# Reading a nanobody interface, one mutation at a time

The target is a bacterial EthD domain-containing protein.

Target sequence: MARLLVMYRTPEDGTAFDRHYADTHIGLAAKMPGLRSYEISEGAVATPGGPADYRLVAILRFDDMAALKAALSSPEGQAAVEDVGRFATGGVDIYMFDDRPAQA

Starting nanobody, numbered sequentially rather than by an antibody scheme: QLQLVESGGGLVQPGGSLRLSCEASGFRLSVFAMGWYRQAPGKQRELVAFIKRNGSTNYADSVKGRFTISRDNAKNTVYLQMNSLRPEDTAIYYCAANLNDDPDRPDYWGKGTPVTVSS

A model of the two together, with the target as the first chain:
């Protein structure tokens, strides 16, 4: 499988971030072709030592890296990533990786 | 599939100006944070200017006040306006595209355009 990890840094206005994410961004991201699951953090993002400098963490799953890359290059994927610039005022960290069960 | 093509490099006298262009194809440029990097002979490639998707910018200290990065998403192009050029600005200039807002490792590179600042 492959995952897209999106970590949104603390924005200038958390209420505005939350509203746009819920009202607009989720709908755009959900249209990506080949998307198998889409999960987001609930409430504060924490470290063992206290609050993290992130507002929201999203994890999106695809069948493989080729499917993930195809989704990002699609019109729907480009629209979703383009929308990030409208609300992610604190910046965003985006990673892609293949994954496997860690246990035999 | 993303292709980045730089243009506008050349020979210029000290104190002169150049405008570099980087045209993207395969993706809308608004998907990316964009950067200009440069590499002088025998030196490491270094960040010159960076523009996030939201339009905020960051510059290397050596070029602040002289260089301006901008983007025109309608033309799918990012620019570097270089003013008050100095011999130490001589380098190959590379356009790069990042999905992340961190300029540490760009995802895609152009082939580069040479800039020479000499009398």
């Amino acid at each position: 499988m492959a995952r897209l990890l999106v970590m949104y840094r603390t924005p200038e206005d958390g209420t505005a971030f939350d509203r746009h994410y819920a009202d607009t961004h989720i709908g755009l991201a959900a249209k990506m072709p080949g998307l198998r699951s889409y999960e987001i953090s609930e409430g504060a993002v924490a470290t063992p030592g206290g609050p993290a400098d992130y507002r929201l963490v999203a994890i999106l799953r695809f069948d493989d890296m080729a499917a993930l890359k195809a989704a990002l290059s699609s019109p729907e994927g480009q629209a979703a990533v383009e929308d990030v610039g409208r609300f992610a005022t604190g910046g965003v960290d985006i990673y892609m990786f293949d994954d496997r069960p860690a246990q035999a | 599939q993303l292709q980045l093509v730089e243009s506008g490099g050349g020979l210029v006298q000290p104190g002169g100006s150049l405008r570099l262009s980087c045209e993207a194809s395969g993706f809308r440029l608004s998907v990316f944070a964009m950067g200009w990097y440069r590499q002088a002979p025998g030196k490491q490639r270094e960040l010159v200017a960076f523009i996030k998707r939201n339009g905020s910018t960051n510059y290397a200290d050596s070029v602040k006040g002289r260089f301006t990065i901008s983007r025109d998403n309608a033309k799918n192009t990012v620019y570097l306006q270089m003013n008050s050029l100095r011999p130490e600005d001589t380098a190959i200039y590379y356009c790069a595209a990042n999905l992340n807002d961190d300029p540490d490792r760009p995802d895609y590179w152009g082939k580069g355009t040479p800039v020479t600042v000499s009398s």

Every structure and every verdict here comes from computation, not from measurement.

## Design 1: F27Q

What happens when F27Q replaces an aromatic ring in the nanobody's CDR1 loop with a polar amide?

Result: The design underperforms the starting nanobody in silico, so the start remains the current lead. Phe27 rests against Leu72, Ser73 and Gln78 in a helical part of the target, whereas the glutamine variant cannot be placed reliably. The ring probably offers a broad nonpolar face that a flexible amide cannot match.

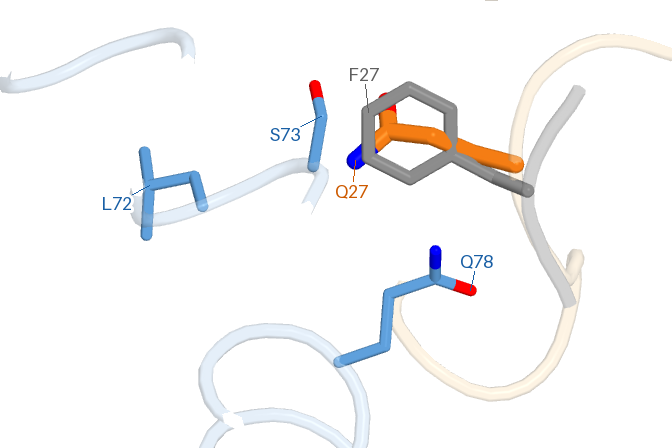
F27Q beside target Leu72, Ser73 and Gln78, with the old side chain in gray, the new one in orange and target residues in blue. Throughout, dashed lines are the polar contacts of just the one model drawn; some don't hold up in repeat predictions, and the text doesn't count them.

## Design 2: R53N

How does the nanobody fare with R53N, which makes a long, positive CDR2 side chain short and neutral?

Result: R53N is predicted to destabilize the complex and is set aside. Arg53 lies against the target's Gly85, and with asparagine the binding arrangement becomes uncertain. Glycine leaves a helix backbone exposed, and asparagine may be too short to cover it.

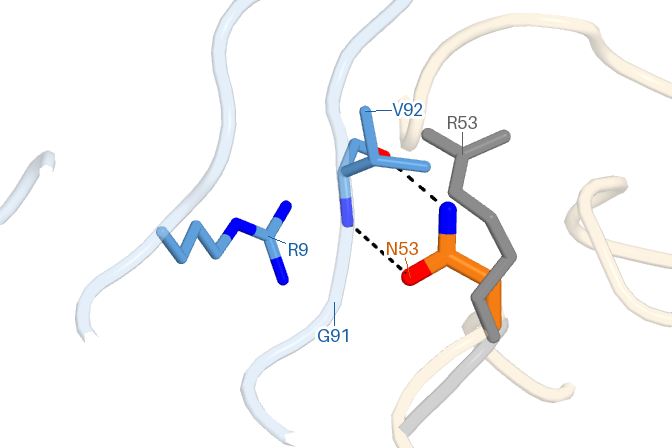
R53N with target Arg9, Gly91 and Val92, the old binder overlaid on the new pose.

## Design 3: D101L

In CDR3, D101L exchanges a carboxylate for a branched hydrocarbon. What would you expect?

Result: The mutant underperforms the current lead in silico. Asp101 touches the target's Gly91 and hydrogen-bonds to the backbone of target Val92 through both its main chain and its side chain. Leucine gives no dependable pose, plausibly because its side chain cannot accept a hydrogen bond.

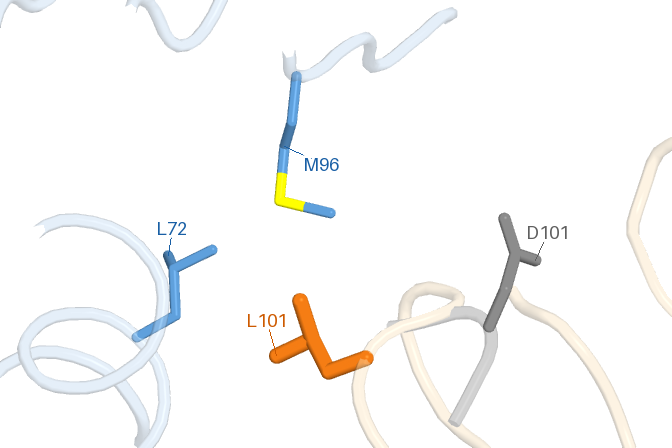
D101L with target Leu72 and Met96, the old binder superimposed on the new pose.

## Design 4: D107N

What comes of D107N, which removes a CDR3 charge while keeping nearly the same shape?

Result: The prediction is a less stable complex, so Asp107 stays. This aspartate has no persistent contact with the target, yet the asparagine version cannot be positioned with confidence. The contacts do not explain the outcome.

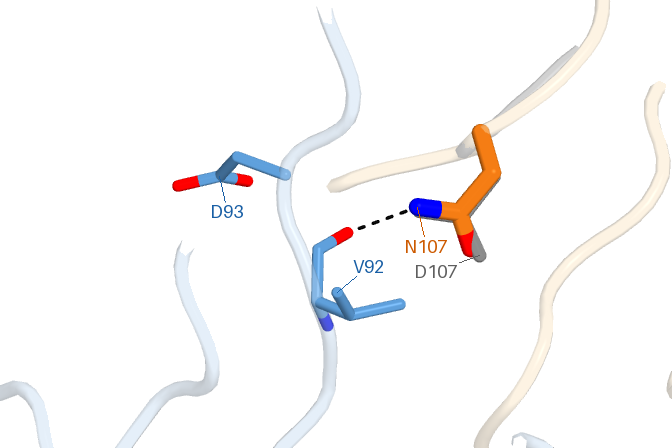
D107N with target Val92 and Asp93, the old binder laid over the new pose.

## Design 5: N100S

Suppose N100S trades an amide in CDR3 for a smaller hydroxyl. Which way does the prediction move?

Result: This design outperforms the start in silico and becomes the current lead. Asn100 sits against Asp93 and Ile94 on a target strand and hydrogen-bonds to the Ile94 backbone. Serine keeps that bond and the Asp93 contact but no longer packs against Ile94. A smaller polar group may make the same bond with less crowding.

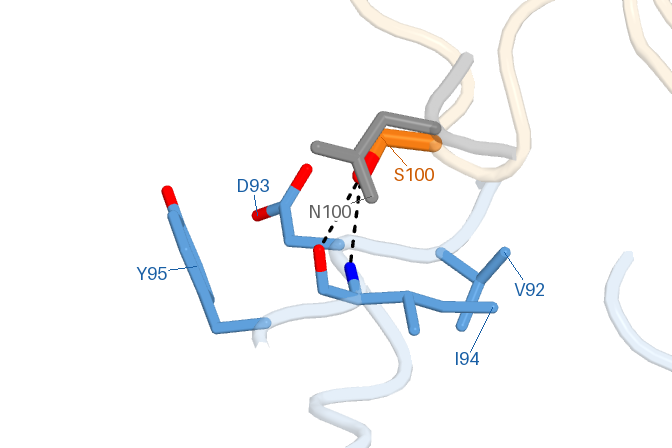
N100S alongside target Val92, Asp93, Ile94 and Tyr95.

## Design 6: N54A

With Ser100 carried forward, what does N54A do by reducing a CDR2 side chain to a methyl group?

Result: N54A is predicted to stabilize the complex and joins N100S in the current lead. Asn54 only grazes the target's Gly85 and Thr89, while alanine settles onto Gly85. The binder's Arg53 also gains contact with target Val84, although its Phe27 loses target Leu72. A compact methyl group seems to let CDR2 sit more snugly against the helix.

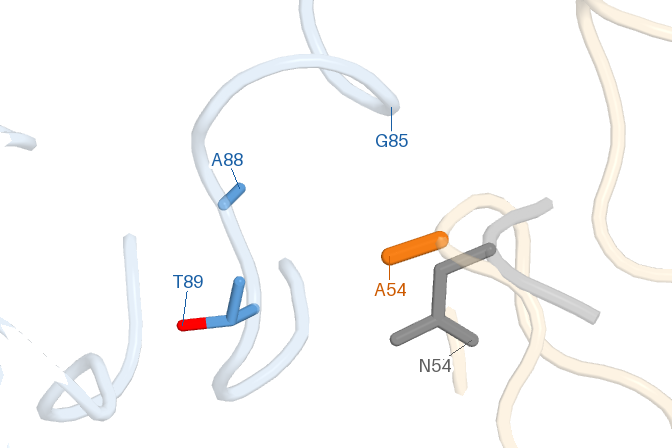
N54A near target Gly85, Ala88 and Thr89.

## Design 7: D102T

D102T puts a neutral, branched threonine in place of a CDR3 aspartate. How does it compare?

Result: It underperforms in silico and is not kept. Asp102 brushes the target's Arg9, and threonine finds no lasting partner. Elsewhere, the binder's Arg105 loses its hydrogen bond to the backbone of target Ile94 and its packing against Tyr95. Asp102 may therefore matter indirectly, by helping to organize the loop.

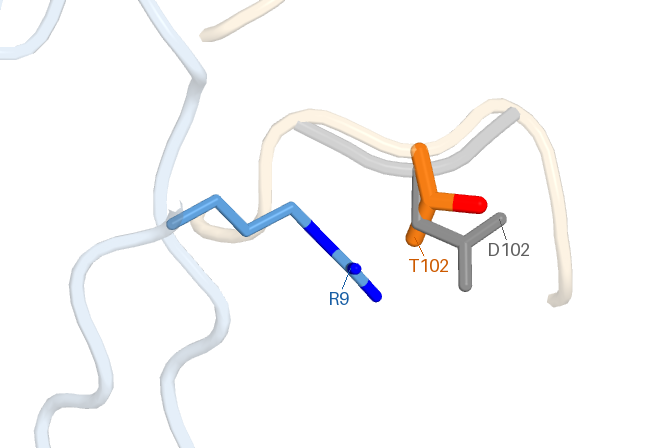
D102T shown with target Arg9.

## Design 8: D101Y

What if D101Y installs a large aromatic ring, tipped with a hydroxyl, in CDR3?

Result: The mutation is predicted to destabilize the complex severely. Asp101's fit against target Gly91 and its bonds to Val92 give way to a model with no reliable placement. Tyrosine can hydrogen-bond, but its hydroxyl probably lies too far out to stand in for a short carboxylate.

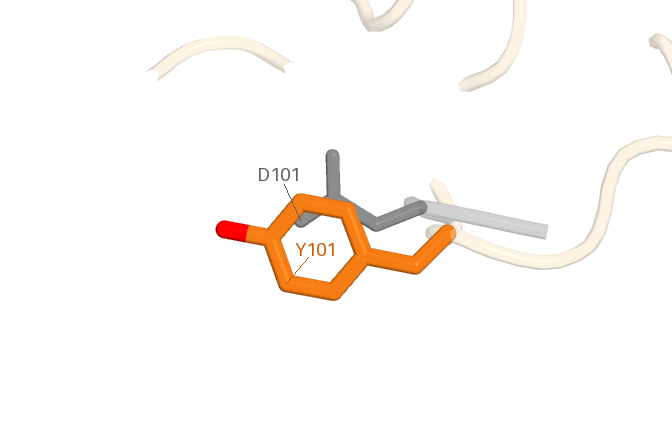
D101Y with the old binder overlaid on the new pose and no target residue near enough to draw.

## Design 9: A54G

A54G removes a CDR2 side chain altogether. What follows?

Result: Glycine underperforms alanine in silico, and the current lead keeps Ala54. Packing against the target's Gly85 dwindles to a glancing touch, and renewed contact between binder Phe27 and target Leu72 does not make up for the change. The methyl group likely fills useful space, and it may also restrain the loop.

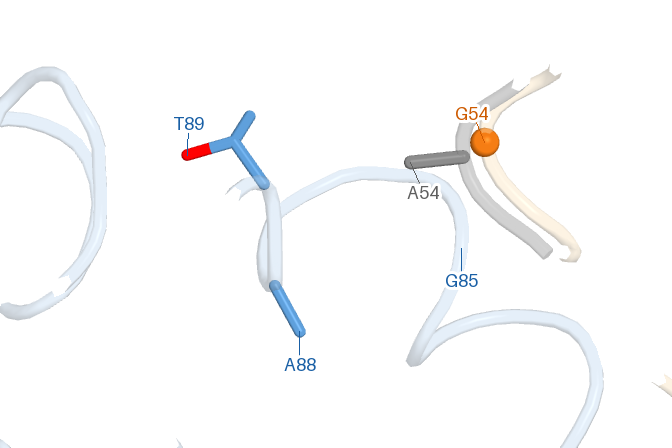
A54G near target Gly85, Ala88 and Thr89.

## Design 10: R28F

How does the complex respond when R28F turns a positive CDR1 residue into a nonpolar aromatic one?

Result: The design underperforms by a wide margin in silico. Arg28 lies along the target's Glu82 and forms a salt bridge with it, while its backbone hydrogen-bonds to target Gln78. With phenylalanine, no trustworthy pose emerges. Loss of the charge pair is a likely cause.

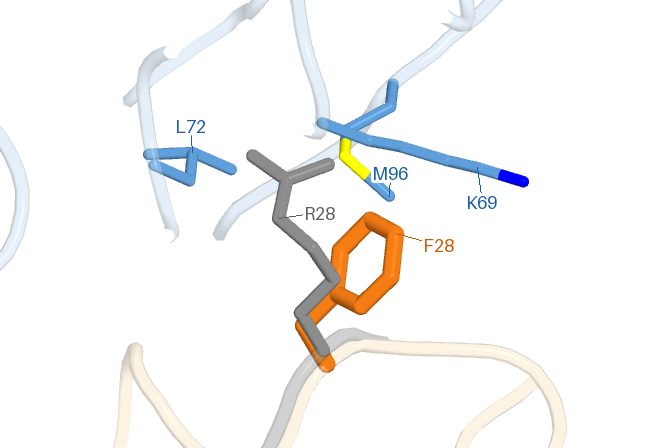
R28F with target Lys69, Leu72 and Met96, the old binder superimposed on the new pose.

## Design 11: R53L

Back in CDR2, what is the effect of R53L, a swap of arginine for hydrophobic leucine?

Result: A large destabilization is predicted. In the current lead, Arg53 covers the target's Val84 and Gly85, but the leucine variant's position on the target is unresolved. Although leucine might seem a natural partner for valine, hydrophobicity apparently cannot replace arginine's reach or charge.

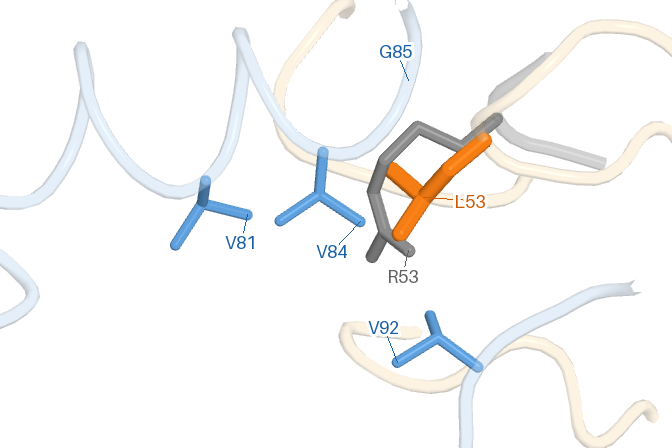
R53L with target Val81, Val84, Gly85 and Val92.

## Design 12: S100G

Where does S100G, which takes this CDR3 position from small to smallest, leave the design?

Result: It underperforms the current lead heavily in silico. Ser100 hydrogen-bonds to the backbone of target Ile94, whereas glycine merely skims Val92 and Ile94. The binder's Leu99 also loses its packing against Ile94, and its Arg105 loses a bond to that residue's backbone. The serine hydroxyl may anchor a whole stretch of CDR3 that glycine leaves loose.

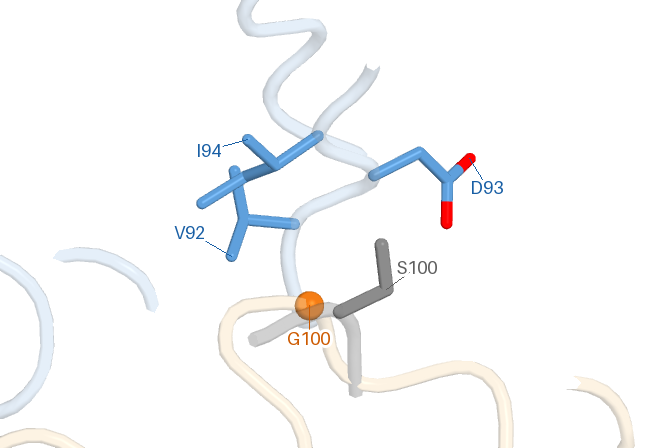
S100G beside target Val92, Asp93 and Ile94.

## Design 13: R53Q

R53Q offers CDR2 a flexible, polar side chain with no charge. How does that fare?

Result: R53Q is predicted to destabilize the complex greatly. Arginine's contacts with target Val84 and Gly85 are replaced by an uncertain arrangement. Asparagine, leucine and glutamine are all shorter than arginine and all neutral, so length, charge or both could matter. These designs cannot separate the two.

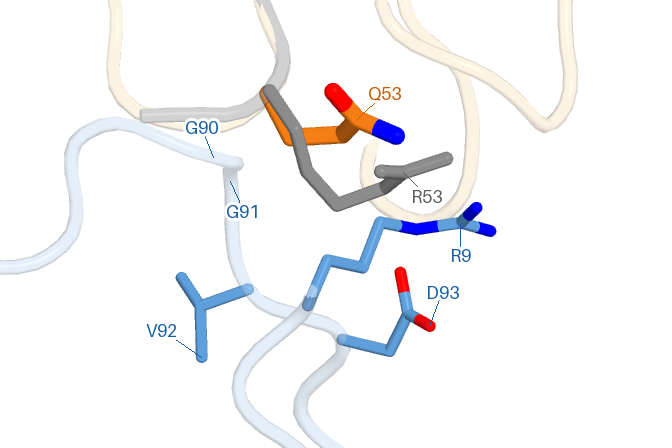
R53Q with target Arg9 and Gly90 through Asp93, the old binder laid over the new pose.

## Design 14: A54D

What happens when A54D brings a negative charge into CDR2?

Result: In silico, the mutant underperforms badly. Ala54 nestles against the target's Gly85, while the aspartate variant has no well-defined binding mode. A carboxylate is costly to strip of water and probably suits this close approach poorly. Together with asparagine and glycine, it suggests a site that prefers a small nonpolar side chain.

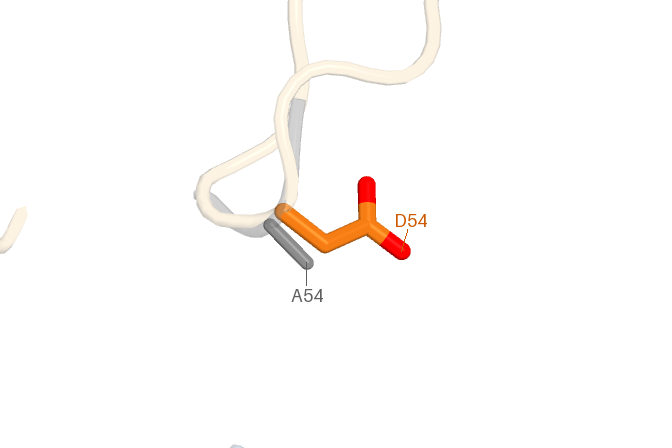
A54D with the old binder superimposed on the new pose and no target residue within drawing range.

## Design 15: R28Y

And R28Y, which gives CDR1 an aromatic ring capable of hydrogen bonding?

Result: The complex is predicted to be far less stable. Arg28's salt bridge to target Glu82 and backbone bond to target Gln78 give way to a pose that cannot be trusted. Both aromatic replacements lack the positive charge, which points to the salt bridge, though a poor fit for rigid rings could also contribute.

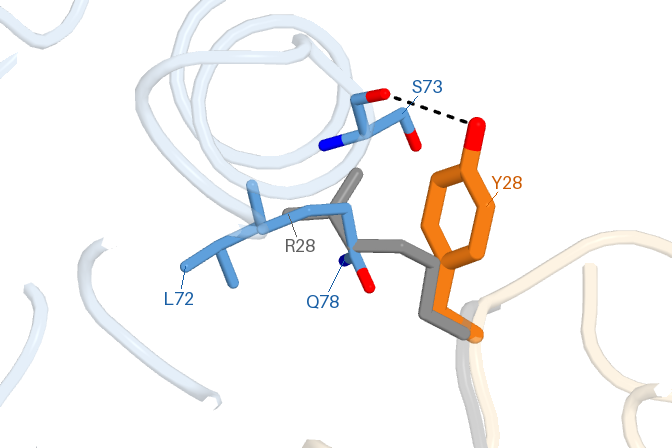
R28Y with target Leu72, Ser73 and Gln78, the old binder overlaid on the new pose.

## Design 16: S100N

S100N restores the starting residue in CDR3, now with Ala54 present. What do you predict?

Result: The reversal strongly underperforms the current lead in silico. Asparagine retains the hydrogen bond to the backbone of target Ile94 and adds packing against Asp93 and Ile94. However, the binder's Arg105 loses both its bond to that backbone and its contact with target Tyr95. The larger side chain seems to gain local contact at the expense of the rest of the loop.

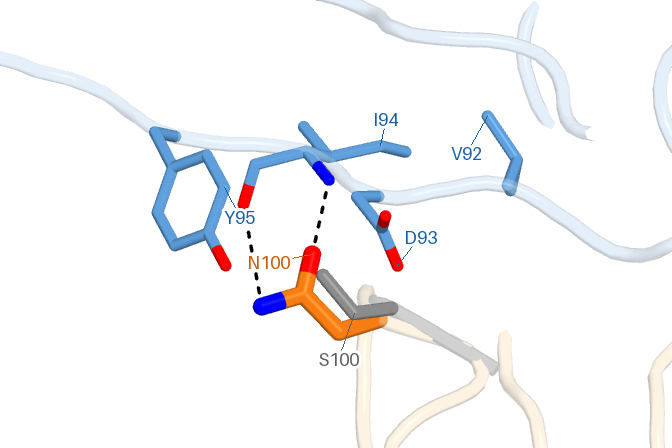
S100N alongside target Val92, Asp93, Ile94 and Tyr95.

## Design 17: L99Y

What does L99Y do by enlarging an aliphatic CDR3 side chain into an aromatic one?

Result: L99Y is predicted to stabilize the complex, and the current lead now carries it with N100S and N54A. Leu99 touches the target's Ile94, while tyrosine reaches both Ile94 on the strand and Val81 on the helix. The binder's Arg105 also gains a hydrogen bond to target Tyr95. The ring probably helps by spanning neighboring hydrophobic surfaces.

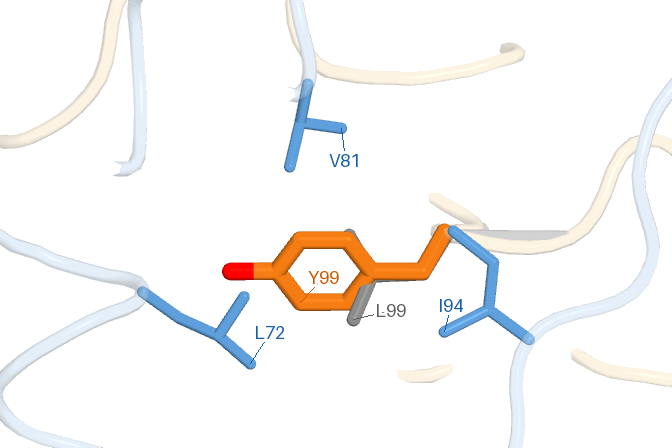
L99Y among target Leu72, Val81 and Ile94.

## Design 18: K52S

How does the prediction respond to K52S, which swaps a CDR2 lysine for a small, neutral serine?

Result: The design performs about level with the current lead in silico, and Lys52 is retained. Lysine sits near the target's Arg9, another positive charge. Serine removes that pairing without making a steady contact of its own, and the backbone of binder Asp101 gains a hydrogen bond to Arg9. Both changes look favorable, so the contacts leave the tie unexplained.

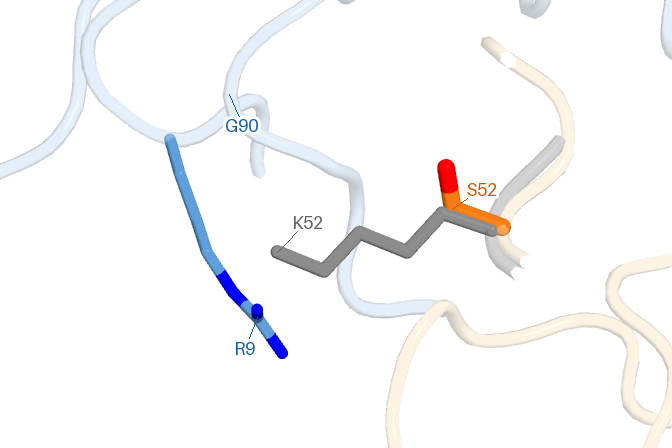
K52S near target Arg9 and Gly90.

## Design 19: D101M

What about D101M, which places a flexible, unbranched methionine in CDR3?

Result: Methionine is predicted to destabilize the complex sharply, leaving the current lead unchanged. Where aspartate meets target Gly91 and bonds to Val92, this variant yields no convincing pose. Leucine, tyrosine and methionine differ in shape, but each lacks the short carboxylate that appears to suit this stretch of target backbone.

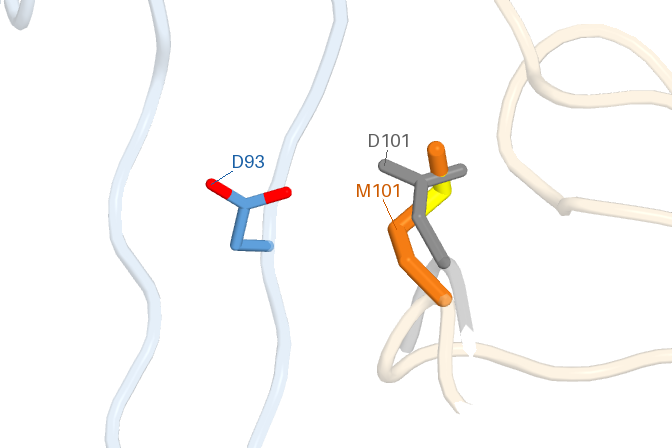
D101M with target Asp93, the old binder laid over the new pose.

## The overall best design

The best design is Design 17, which combines N54A, L99Y and N100S. It far outperforms the starting nanobody in silico, and its interface is predicted with confidence.

Final sequence: QLQLVESGGGLVQPGGSLRLSCEASGFRLSVFAMGWYRQAPGKQRELVAFIKRAGSTNYADSVKGRFTISRDNAKNTVYLQMNSLRPEDTAIYYCAANYSDDPDRPDYWGKGTPVTVSS

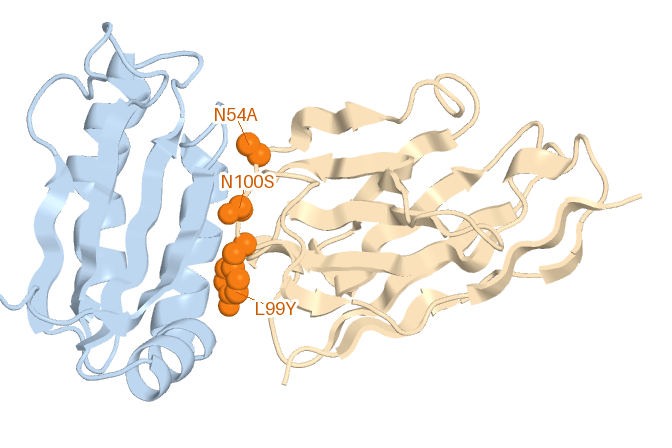
The whole final complex, with the target in pale blue, the binder in pale orange and the side chains that differ from the start as orange spheres.

## What does this target want from a binder?

On the target's helical surface, the predictions favor an aromatic ring at binder position 27, against Ser73 and Gln78, and arginine at 28, paired with Glu82. The binder's Ser30 and Val31 also contact this surface but are never varied. In CDR2, they favor a long, positive arginine at 53, over target Val84 and Gly85. Alanine is preferred at 54, although its own contact with Gly85 is not a steady feature of the final model.

Along the target's strand, the predictions favor short polar side chains that bond to the backbone: binder Ser100 with target Ile94, and binder Asp101 with target Val92. Beside them, tyrosine at 99 bridges target Val81 and Ile94, while binder Arg105 engages target Tyr95. The binder's aspartates at 102 and 107 are preferred to the replacements tried, for less obvious reasons, and position 52 accepts lysine or serine about equally.

The changes to avoid, by these predictions, are glutamine at 27, aromatic rings at 28, shorter neutral residues at 53, and bulkier uncharged ones at 101. Positions 54 and 100 appear to have a narrow size window: glycine and asparagine both fall short at each, and aspartate at 54 is strongly disfavored.